Scientist: The target is a flavin reductase from Micromonospora, possibly just one domain of it: MTGGAERSGRRSDEHAPVTPGWSCGSCGEDWPCATRRSRLLEEYGDRATLSIYLGSCLAAATQDLHGSSVTSLQDRFIGWLPRGPRSS

The starting binder is an antibody Fv, numbered sequentially along each chain: VH: QLQLQESGPGLVKPSETLTLTCTVSGGSITSSGDLWVWIRQPPGKGLEWIGHIFGSGPTRYNPSLKSRVTVSVDTSKNQFSLKLNSVAATDTALYYCARINSKGKIKGFDIWGQGTLVTVSS VL: QSALTQPASVSGSPGQSITISCTGTSSDIGAFDTVSWYQQHPGKAPELMIYKVSKRPSGVSDRFSGSKSGNTASLTISGLQAEDEADYYCSSVSINTAFVFGGGTKLTVL

Predicted starting complex, target first:
Amino acid sequence: MTGGAERSGRRSDEHAPVTPGWSCGSCGEDWPCATRRSRLLEEYGDRATLSIYLGSCLAAATQDLHGSSVTSLQDRFIGWLPRGPRSS
Amino acid sequence: QLQLQESGPGLVKPSETLTLTCTVSGGSITSSGDLWVWIRQPPGKGLEWIGHIFGSGPTRYNPSLKSRVTVSVDTSKNQFSLKLNSVAATDTALYYCARINSKGKIKGFDIWGQGTLVTVSS
Amino acid sequence: QSALTQPASVSGSPGQSITISCTGTSSDIGAFDTVSWYQQHPGKAPELMIYKVSKRPSGVSDRFSGSKSGNTASLTISGLQAEDEADYYCSSVSINTAFVFGGGTKLTVL
Repeated sequence: MTGGAERSGRRSDEHAPVTPGWSCGSCGEDWPCATRRSRLLEEYGDRATLSIYLGSCLAAATQDLHGSSVTSLQDRFIGWLPRGPRSS
Repeated sequence: QLQLQESGPGLVKPSETLTLTCTVSGGSITSSGDLWVWIRQPPGKGLEWIGHIFGSGPTRYNPSLKSRVTVSVDTSKNQFSLKLNSVAATDTALYYCARINSKGKIKGFDIWGQGTLVTVSS
Repeated sequence: QSALTQPASVSGSPGQSITISCTGTSSDIGAFDTVSWYQQHPGKAPELMIYKVSKRPSGVSDRFSGSKSGNTASLTISGLQAEDEADYYCSSVSINTAFVFGGGTKLTVL
């Protein structure tokens, strides 16, 4: 019985990655999950700085996720980012 | 008010390891969204990104230096550090630490240390 | 060689306008609207003047303006003053690397 996630509140709402498996600690989906993706876009406000953060995470995930191709990890971490600028 | 201060040796011999530390005051090094950066400037020349670390741990390095560079954080001392192995004369430069607040309105290197000159010489 | 190309020097007289260019590849400067400009006086650390192509931090004079078209960004300084004499650097986020810089431009006020 590991029912602590929703009860603690501290980690259940953060949608942080659980390494080395890189699942979402809140919802169990592959990180970054849909909720985390939406929050990252809001928090960073611009795609370029967010790509620096996700590029750093991708480097770590490539070392941890031995069974995944580099292309699939690039798609997972970076490939979902919206293309082009939205405003200046 | 957030301030950055570099510290370390001014003179290093070839083939030795350069270690520099940046002390962060007026704010926490673990603040969400802050990216802590090392940049250098050879005498009379331009700026070069060395590498960076998010307060949460992820790092990335300039490919031209990545085999020699380590950037790390010490949260208990509110510091981040640069280690550059096997230095040569071409590593002589003014070294800066700097910050980007990647989640704030300002999206550039808005806070810099004063810089510290490191000379690599026999 | 710097990833972004700037003229080595520019000059102008007080009251005039000058423009400093910053050119790179599509991957180094064209892909994002992340161009920033830094002013560096002798013996001082760089100071952020423009970010996100055209935005000014609080405290930076509106005499400083920025733009980008394609792979070329420009910093324009109007109403040139003696204290504008400094080195100027552009920077951008690159698809291939995190950060790239221009080689710098020395501005002389005549």

Where do they meet?

Colleague: Mostly along a helical stretch of the target. Heavy Phe54, light Val93 and light Phe99 gather around target Ile52. The light chain also covers target Arg47 and Ala48, heavy CDR2 meets Tyr53 and Ser56, and heavy CDR3 reaches Glu43, Tyr44 and Thr49. All these structures and outcomes come from a prediction model, and real binding may differ.

Scientist: The first step pairs heavy P58T with light F99Q. The proline rests on target Tyr53 and Ser56, the phenylalanine on Ile52. What happens?

Colleague: Predicted affinity decreases, so the start remains the working design. No reliable pose emerges. Both changes put polar groups where nonpolar ones were packed, which may be the cost, but their effects can't be separated.

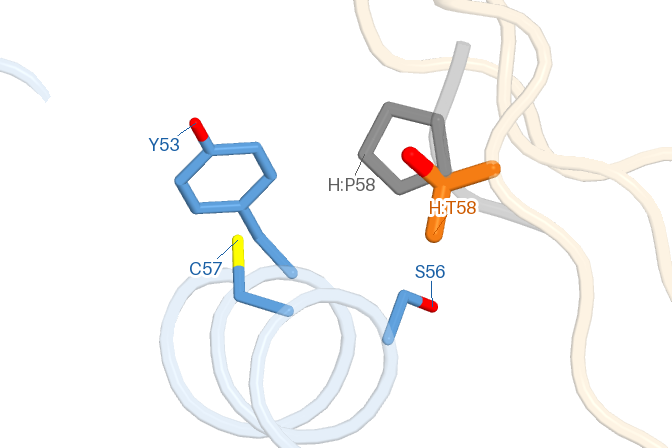
Heavy P58T, with the old side chain in gray, the new one in orange, and target Tyr53, Ser56 and Cys57 in blue. These views use one predicted model apiece and draw its polar contacts as dashes; the text goes by what most predictions agree on, which may be fewer bonds.

Scientist: What about heavy P58N with heavy K103S? The lysine forms a salt bridge with target Glu43 and leans on Tyr44.

Colleague: The calculation disfavors the pair. The binder's placement is too uncertain to say whether losing the proline's packing or the lysine's contacts matters more.

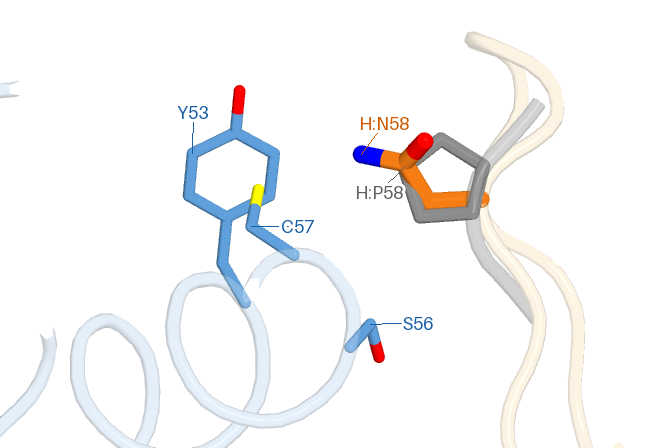
Heavy P58N beside target Tyr53, Ser56 and Cys57.

Scientist: Take light F32I and light A98V. Phe32 lies against target Arg47 and Ala48, while Ala98 only grazes target Ile52.

Colleague: Together they are expected to reduce affinity. There is no dependable structure to inspect. A branched side chain may replace the flat ring poorly, though the valine could also contribute.

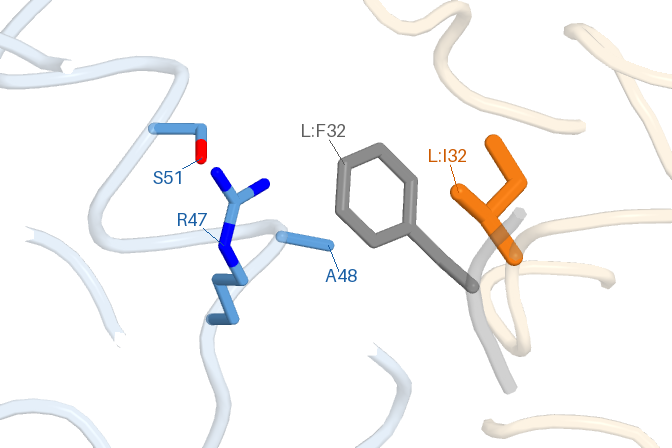
Light F32I with target Arg47, Ala48 and Ser51.

Scientist: And heavy P58Y with light F32G, changing the residues over target Tyr53 and Ala48 at once?

Colleague: Predicted affinity decreases, and the complex can't be modelled with confidence. Glycine removes a whole packing surface and tyrosine adds considerable bulk, so either might be responsible.

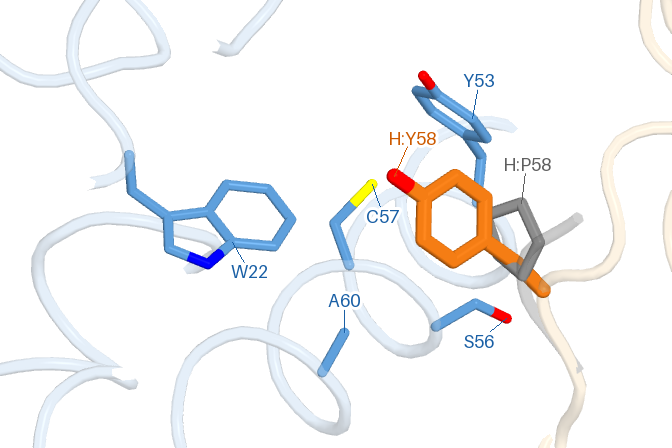
Heavy P58Y among target Trp22, Tyr53, Ser56, Cys57 and Ala60.

Scientist: Suppose light F32Y comes alone, adding a hydroxyl to the ring against target Arg47 and Ala48.

Colleague: Predicted affinity is about the same, and phenylalanine stays. Tyrosine keeps the contact with Ala48 but not Arg47. The ring probably does the useful work, with little added by the hydroxyl.

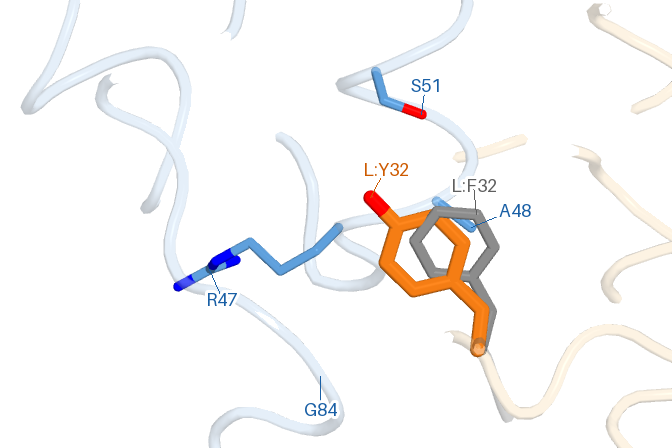
Light F32Y near target Arg47, Ala48, Ser51 and Gly84.

Scientist: How does heavy P58V fare, in the proline's spot on target Tyr53 and Ser56?

Colleague: The calculation has no real preference, so it isn't carried forward. Valine touches only target Ser56. It is nonpolar, but perhaps too short to offer more than proline does.

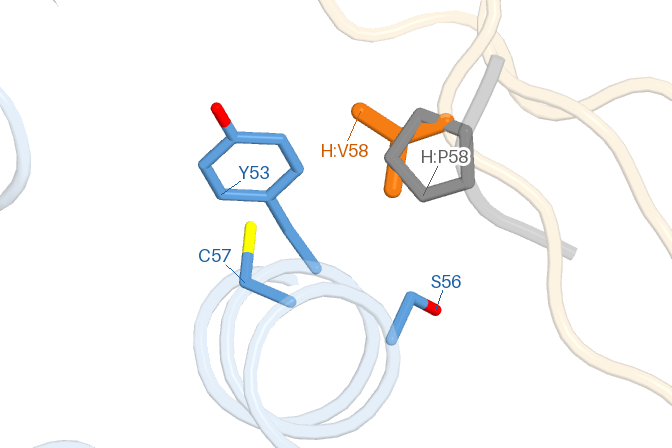
Heavy P58V facing target Tyr53, Ser56 and Cys57.

Scientist: Heavy K103G removes the side chain that pairs with target Glu43 and touches Tyr44. What is the effect?

Colleague: Expected affinity hardly moves, and the working design keeps lysine. Glycine makes no lasting contact, but heavy Ile106 gains a backbone hydrogen bond to target Thr49. That may compensate, or the salt bridge may be worth little, as is common when water competes for the charges.

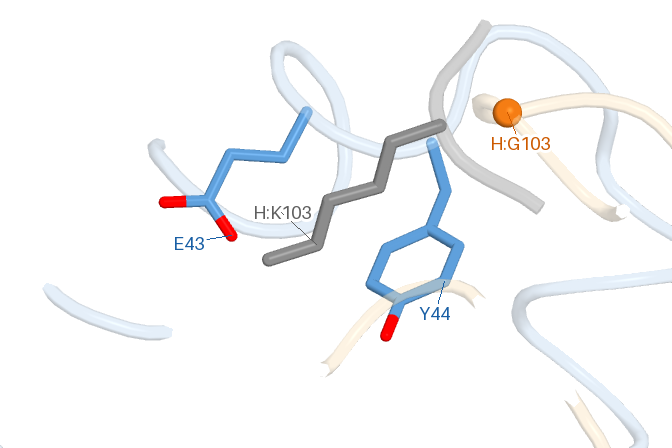
Heavy K103G with target Glu43 and Tyr44.

Scientist: Next is heavy S56A. This serine, the binder's own, just brushes target Tyr53.

Colleague: Predicted affinity is essentially unchanged, so serine remains. Alanine has no persistent contact, which suggests a peripheral position.

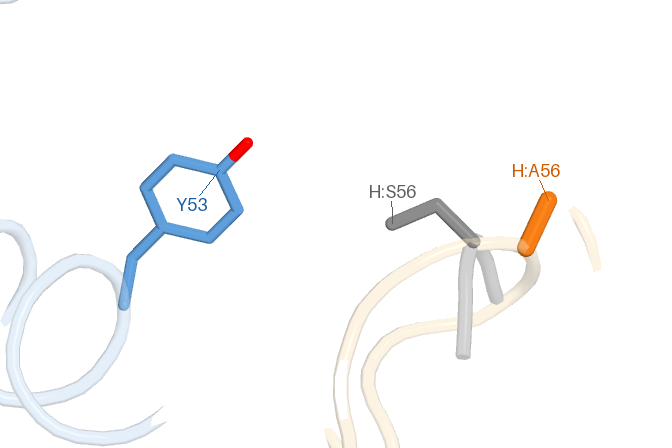
Heavy S56A near target Tyr53.

Scientist: What does heavy P58L do, again replacing the proline against target Tyr53 and Ser56?

Colleague: It is expected to enhance affinity and enters the working design. Leucine keeps both contacts and extends to target Cys57, although heavy Phe54 loses its contact with target Ile52. Being longer than valine and branched farther from the backbone, leucine probably fills this largely nonpolar patch better.

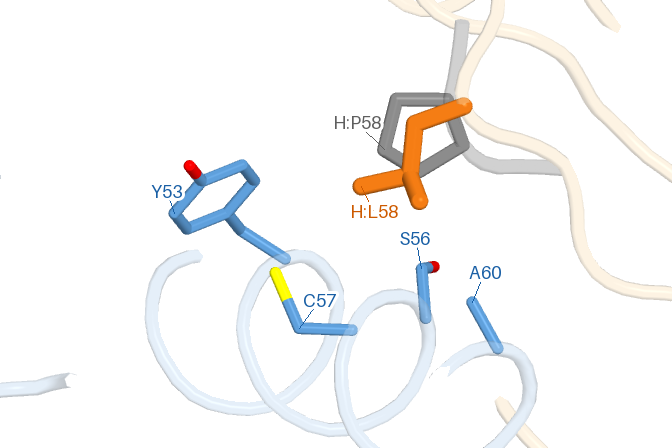
Heavy P58L with target Tyr53, Ser56, Cys57 and Ala60.

Scientist: On that background comes heavy R60Y. The arginine lies along target Gly55 and Ser56.

Colleague: Predicted affinity decreases sharply, and the change is dropped. With no trustworthy pose, the reason is a guess: a rigid ring may not fit close to the helix where flexible arginine can bend aside.

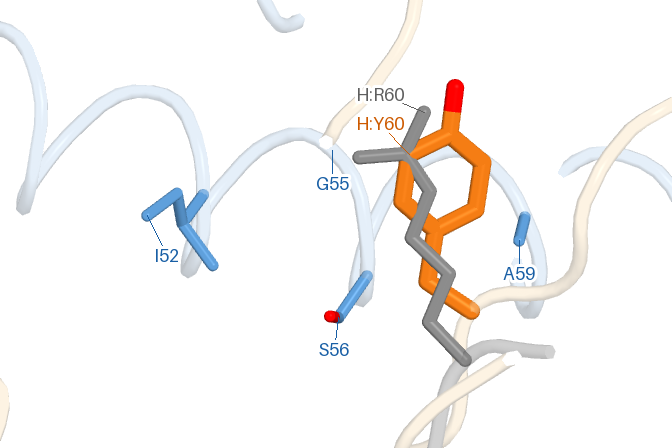
Heavy R60Y beside target Ile52, Gly55, Ser56 and Ala59.

Scientist: What about heavy R60N at that same spot, with light T34S? In the working design, light Thr34 only skims target Ala48.

Colleague: The calculation favors this step, and both changes are kept. Heavy Asn60 contacts target Ser56, light Ser34 still hardly reaches Ala48, and light Phe32 gains a contact with target Ser51. Smaller side chains may let the binder settle against the helix, but neither change can be credited alone.

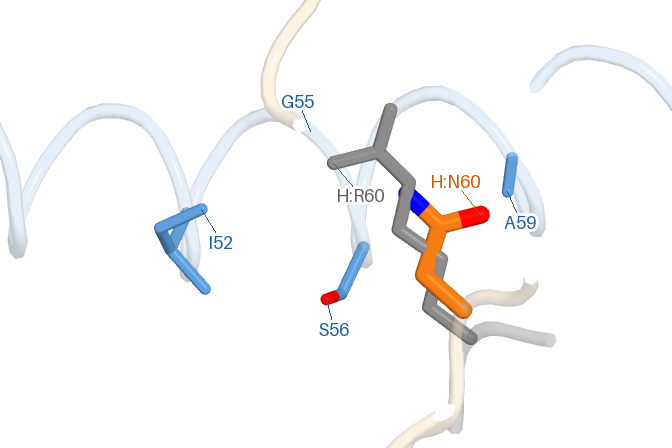
Heavy R60N beside target Ile52, Gly55, Ser56 and Ala59.

Scientist: Now heavy I100Y and heavy S102L. Ile100 has no stable contact, while Ser102 sits against target Thr49 and makes a backbone hydrogen bond to it.

Colleague: Predicted affinity increases, and the pair joins the working design. Heavy Tyr100 reaches target Ile52, and heavy Phe54 regains its contact there. Heavy Leu102 rests on target Thr49 without the hydrogen bond. The two together probably bury enough additional nonpolar surface to outweigh that loss.

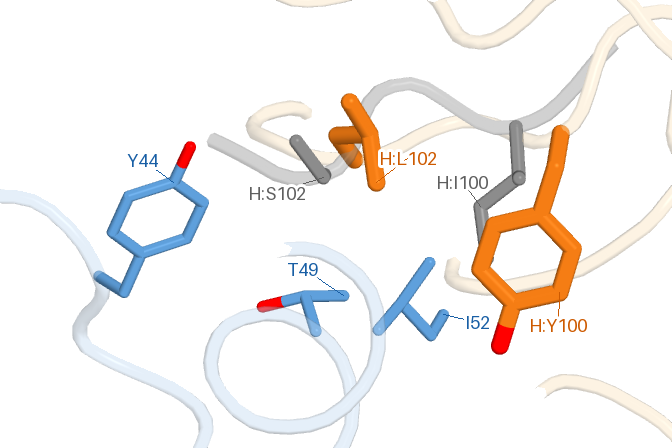
Heavy I100Y and S102L with target Tyr44, Thr49 and Ile52.

Scientist: Consider heavy L58W with light F32Y. The leucine covers target Tyr53, Ser56 and Cys57, and the phenylalanine covers Arg47, Ala48 and Ser51.

Colleague: This is expected to reduce affinity, so neither is adopted. Tyrosine preserves the ring's contacts. Tryptophan keeps target Cys57 but trades Tyr53 and Ser56 for Trp22 and Ala60, while heavy Phe54 picks up target Ser56. Since light F32Y alone is neutral in the starting design, the likelier cause is tryptophan, which seems too large for leucine's place.

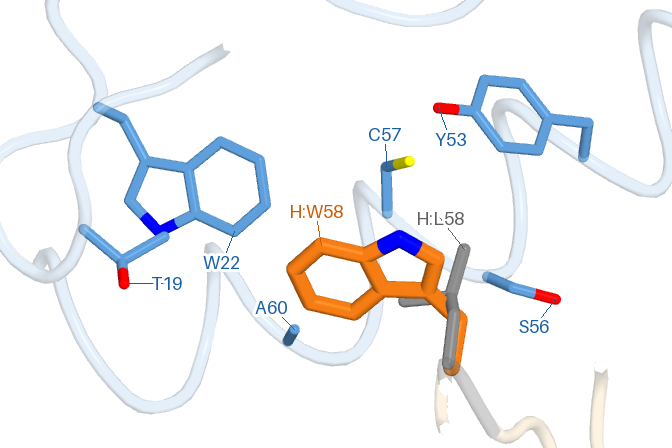
Heavy L58W among target Thr19, Trp22, Tyr53, Ser56, Cys57 and Ala60.

Scientist: And heavy Y100F with heavy N101S? The tyrosine touches target Ile52, and the asparagine has no regular partner on the target.

Colleague: Predicted affinity stays roughly level, and the working design stands. Heavy Phe100 moves to target Thr49, and heavy Ser101 remains unengaged. Heavy Leu102 gains target Tyr44, Ile52 and a backbone hydrogen bond to Thr49. Meanwhile heavy Phe54 leaves target Ile52, and light Asp33 leaves target Pro85. The gains and losses appear to cancel.

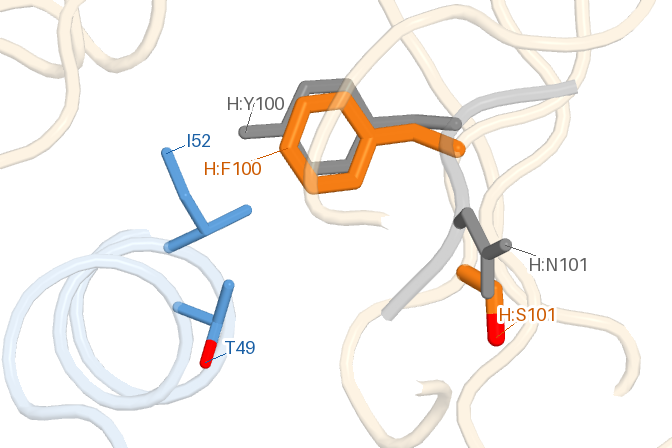
Heavy Y100F and N101S with target Thr49 and Ile52.

Scientist: What happens with heavy L58N alone, where leucine meets target Tyr53, Ser56 and Cys57?

Colleague: It is disfavored by the calculation, so leucine stays. Asparagine makes only glancing contact with those residues, and light Asp33 loses target Pro85. The two side chains branch similarly, which suggests that leucine's nonpolar surface is what counts.

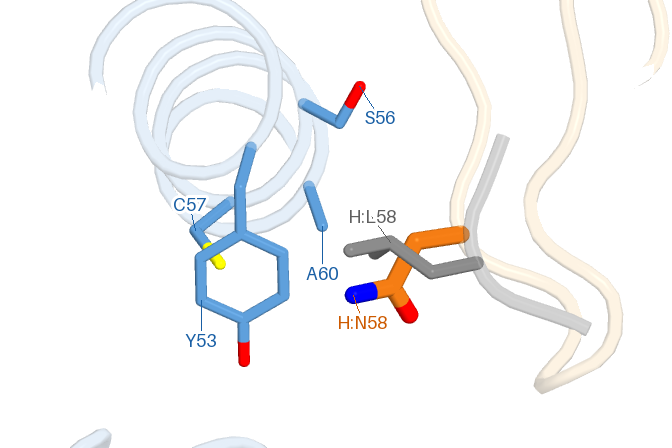
Heavy L58N facing target Tyr53, Ser56, Cys57 and Ala60.

Scientist: How about light V93F and light F99W? Both old residues touch target Ile52, and the valine also meets Ala48.

Colleague: Predicted affinity decreases, and the pair is set aside. Both rings reach Ile52, and light Phe93 exchanges target Ala48 for Ser51, but the binder shifts. Light Ala31 gains a backbone hydrogen bond to target Arg47, light Lys52 a salt bridge with target Asp46, and light Ile95 a contact with target Ile78. Heavy Phe54 loses target Ile52, and light Asp33 loses target Pro85. The added bulk may displace the central packing at a cost the new contacts don't repay.

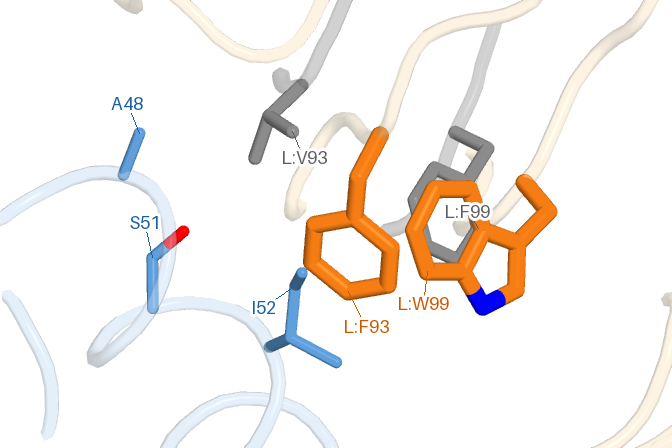
Light V93F and F99W with target Ala48, Ser51 and Ile52.

Scientist: Take light F32I with light S34R. The ring spans target Arg47, Ala48 and Ser51, while the serine scarcely meets Ala48.

Colleague: The combination is expected to reduce affinity and isn't kept. Arginine forms a salt bridge with target Asp46, rests on Ala48 and hydrogen bonds to Thr49, while isoleucine retains only Ala48. Heavy Leu102 gains target Ile52 and light Ile95 gains target Ile78, but light Asp33 loses target Pro85. Losing the ring may outweigh the new polar bonds, which must also pay for displacing water, though neither change is isolated.

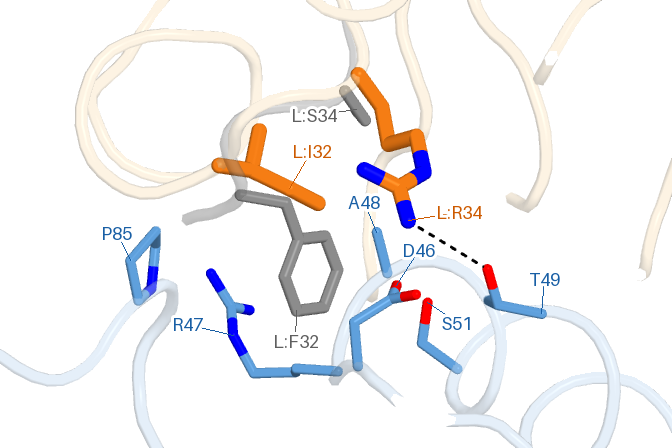
Light F32I and S34R among target Asp46, Arg47, Ala48, Thr49, Ser51 and Pro85.

Scientist: Which design ranks highest overall?

Colleague: The one carrying heavy P58L, R60N, I100Y and S102L with light T34S. Its predicted affinity is far above that of the start: VH: QLQLQESGPGLVKPSETLTLTCTVSGGSITSSGDLWVWIRQPPGKGLEWIGHIFGSGLTNYNPSLKSRVTVSVDTSKNQFSLKLNSVAATDTALYYCARYNLKGKIKGFDIWGQGTLVTVSS VL: QSALTQPASVSGSPGQSITISCTGTSSDIGAFDSVSWYQQHPGKAPELMIYKVSKRPSGVSDRFSGSKSGNTASLTISGLQAEDEADYYCSSVSINTAFVFGGGTKLTVL

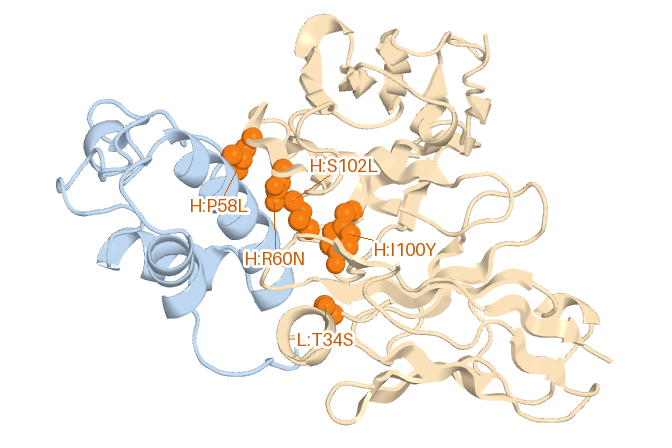
The whole final complex, with the target in pale blue, the binder in pale orange and the side chains that differ from the start as orange spheres.

Scientist: So what does this target want from a binder?

Colleague: The predictions favor well-fitted nonpolar packing along its helix. Target Ile52 is central, surrounded by heavy Phe54 and Tyr100 and light Val93 and Phe99. Heavy position 58 does best with leucine, which spans target Tyr53, Ser56 and Cys57. An aromatic residue at heavy 100 is favored together with leucine at heavy 102 on target Thr49, and light 32 appears to want an aromatic ring over target Ala48.

Around that core, the compact pair of heavy Asn60 and light Ser34 is favored. Heavy His52 hydrogen bonds to target Ser56, while heavy Lys103, heavy Lys107 and light Asp33 touch target Tyr44, Asp46 and Pro85, respectively.

The calculation argues most strongly against tyrosine at heavy 60. It also disfavors asparagine and probably tryptophan at heavy 58, enlarging light 93 and 99 together, and every combination here that removes the ring at light 32 or 99. Salt bridges seem secondary: the one to target Glu43 is dispensable, and the variants that gain one to Asp46 while disturbing the packing have lower predicted affinity.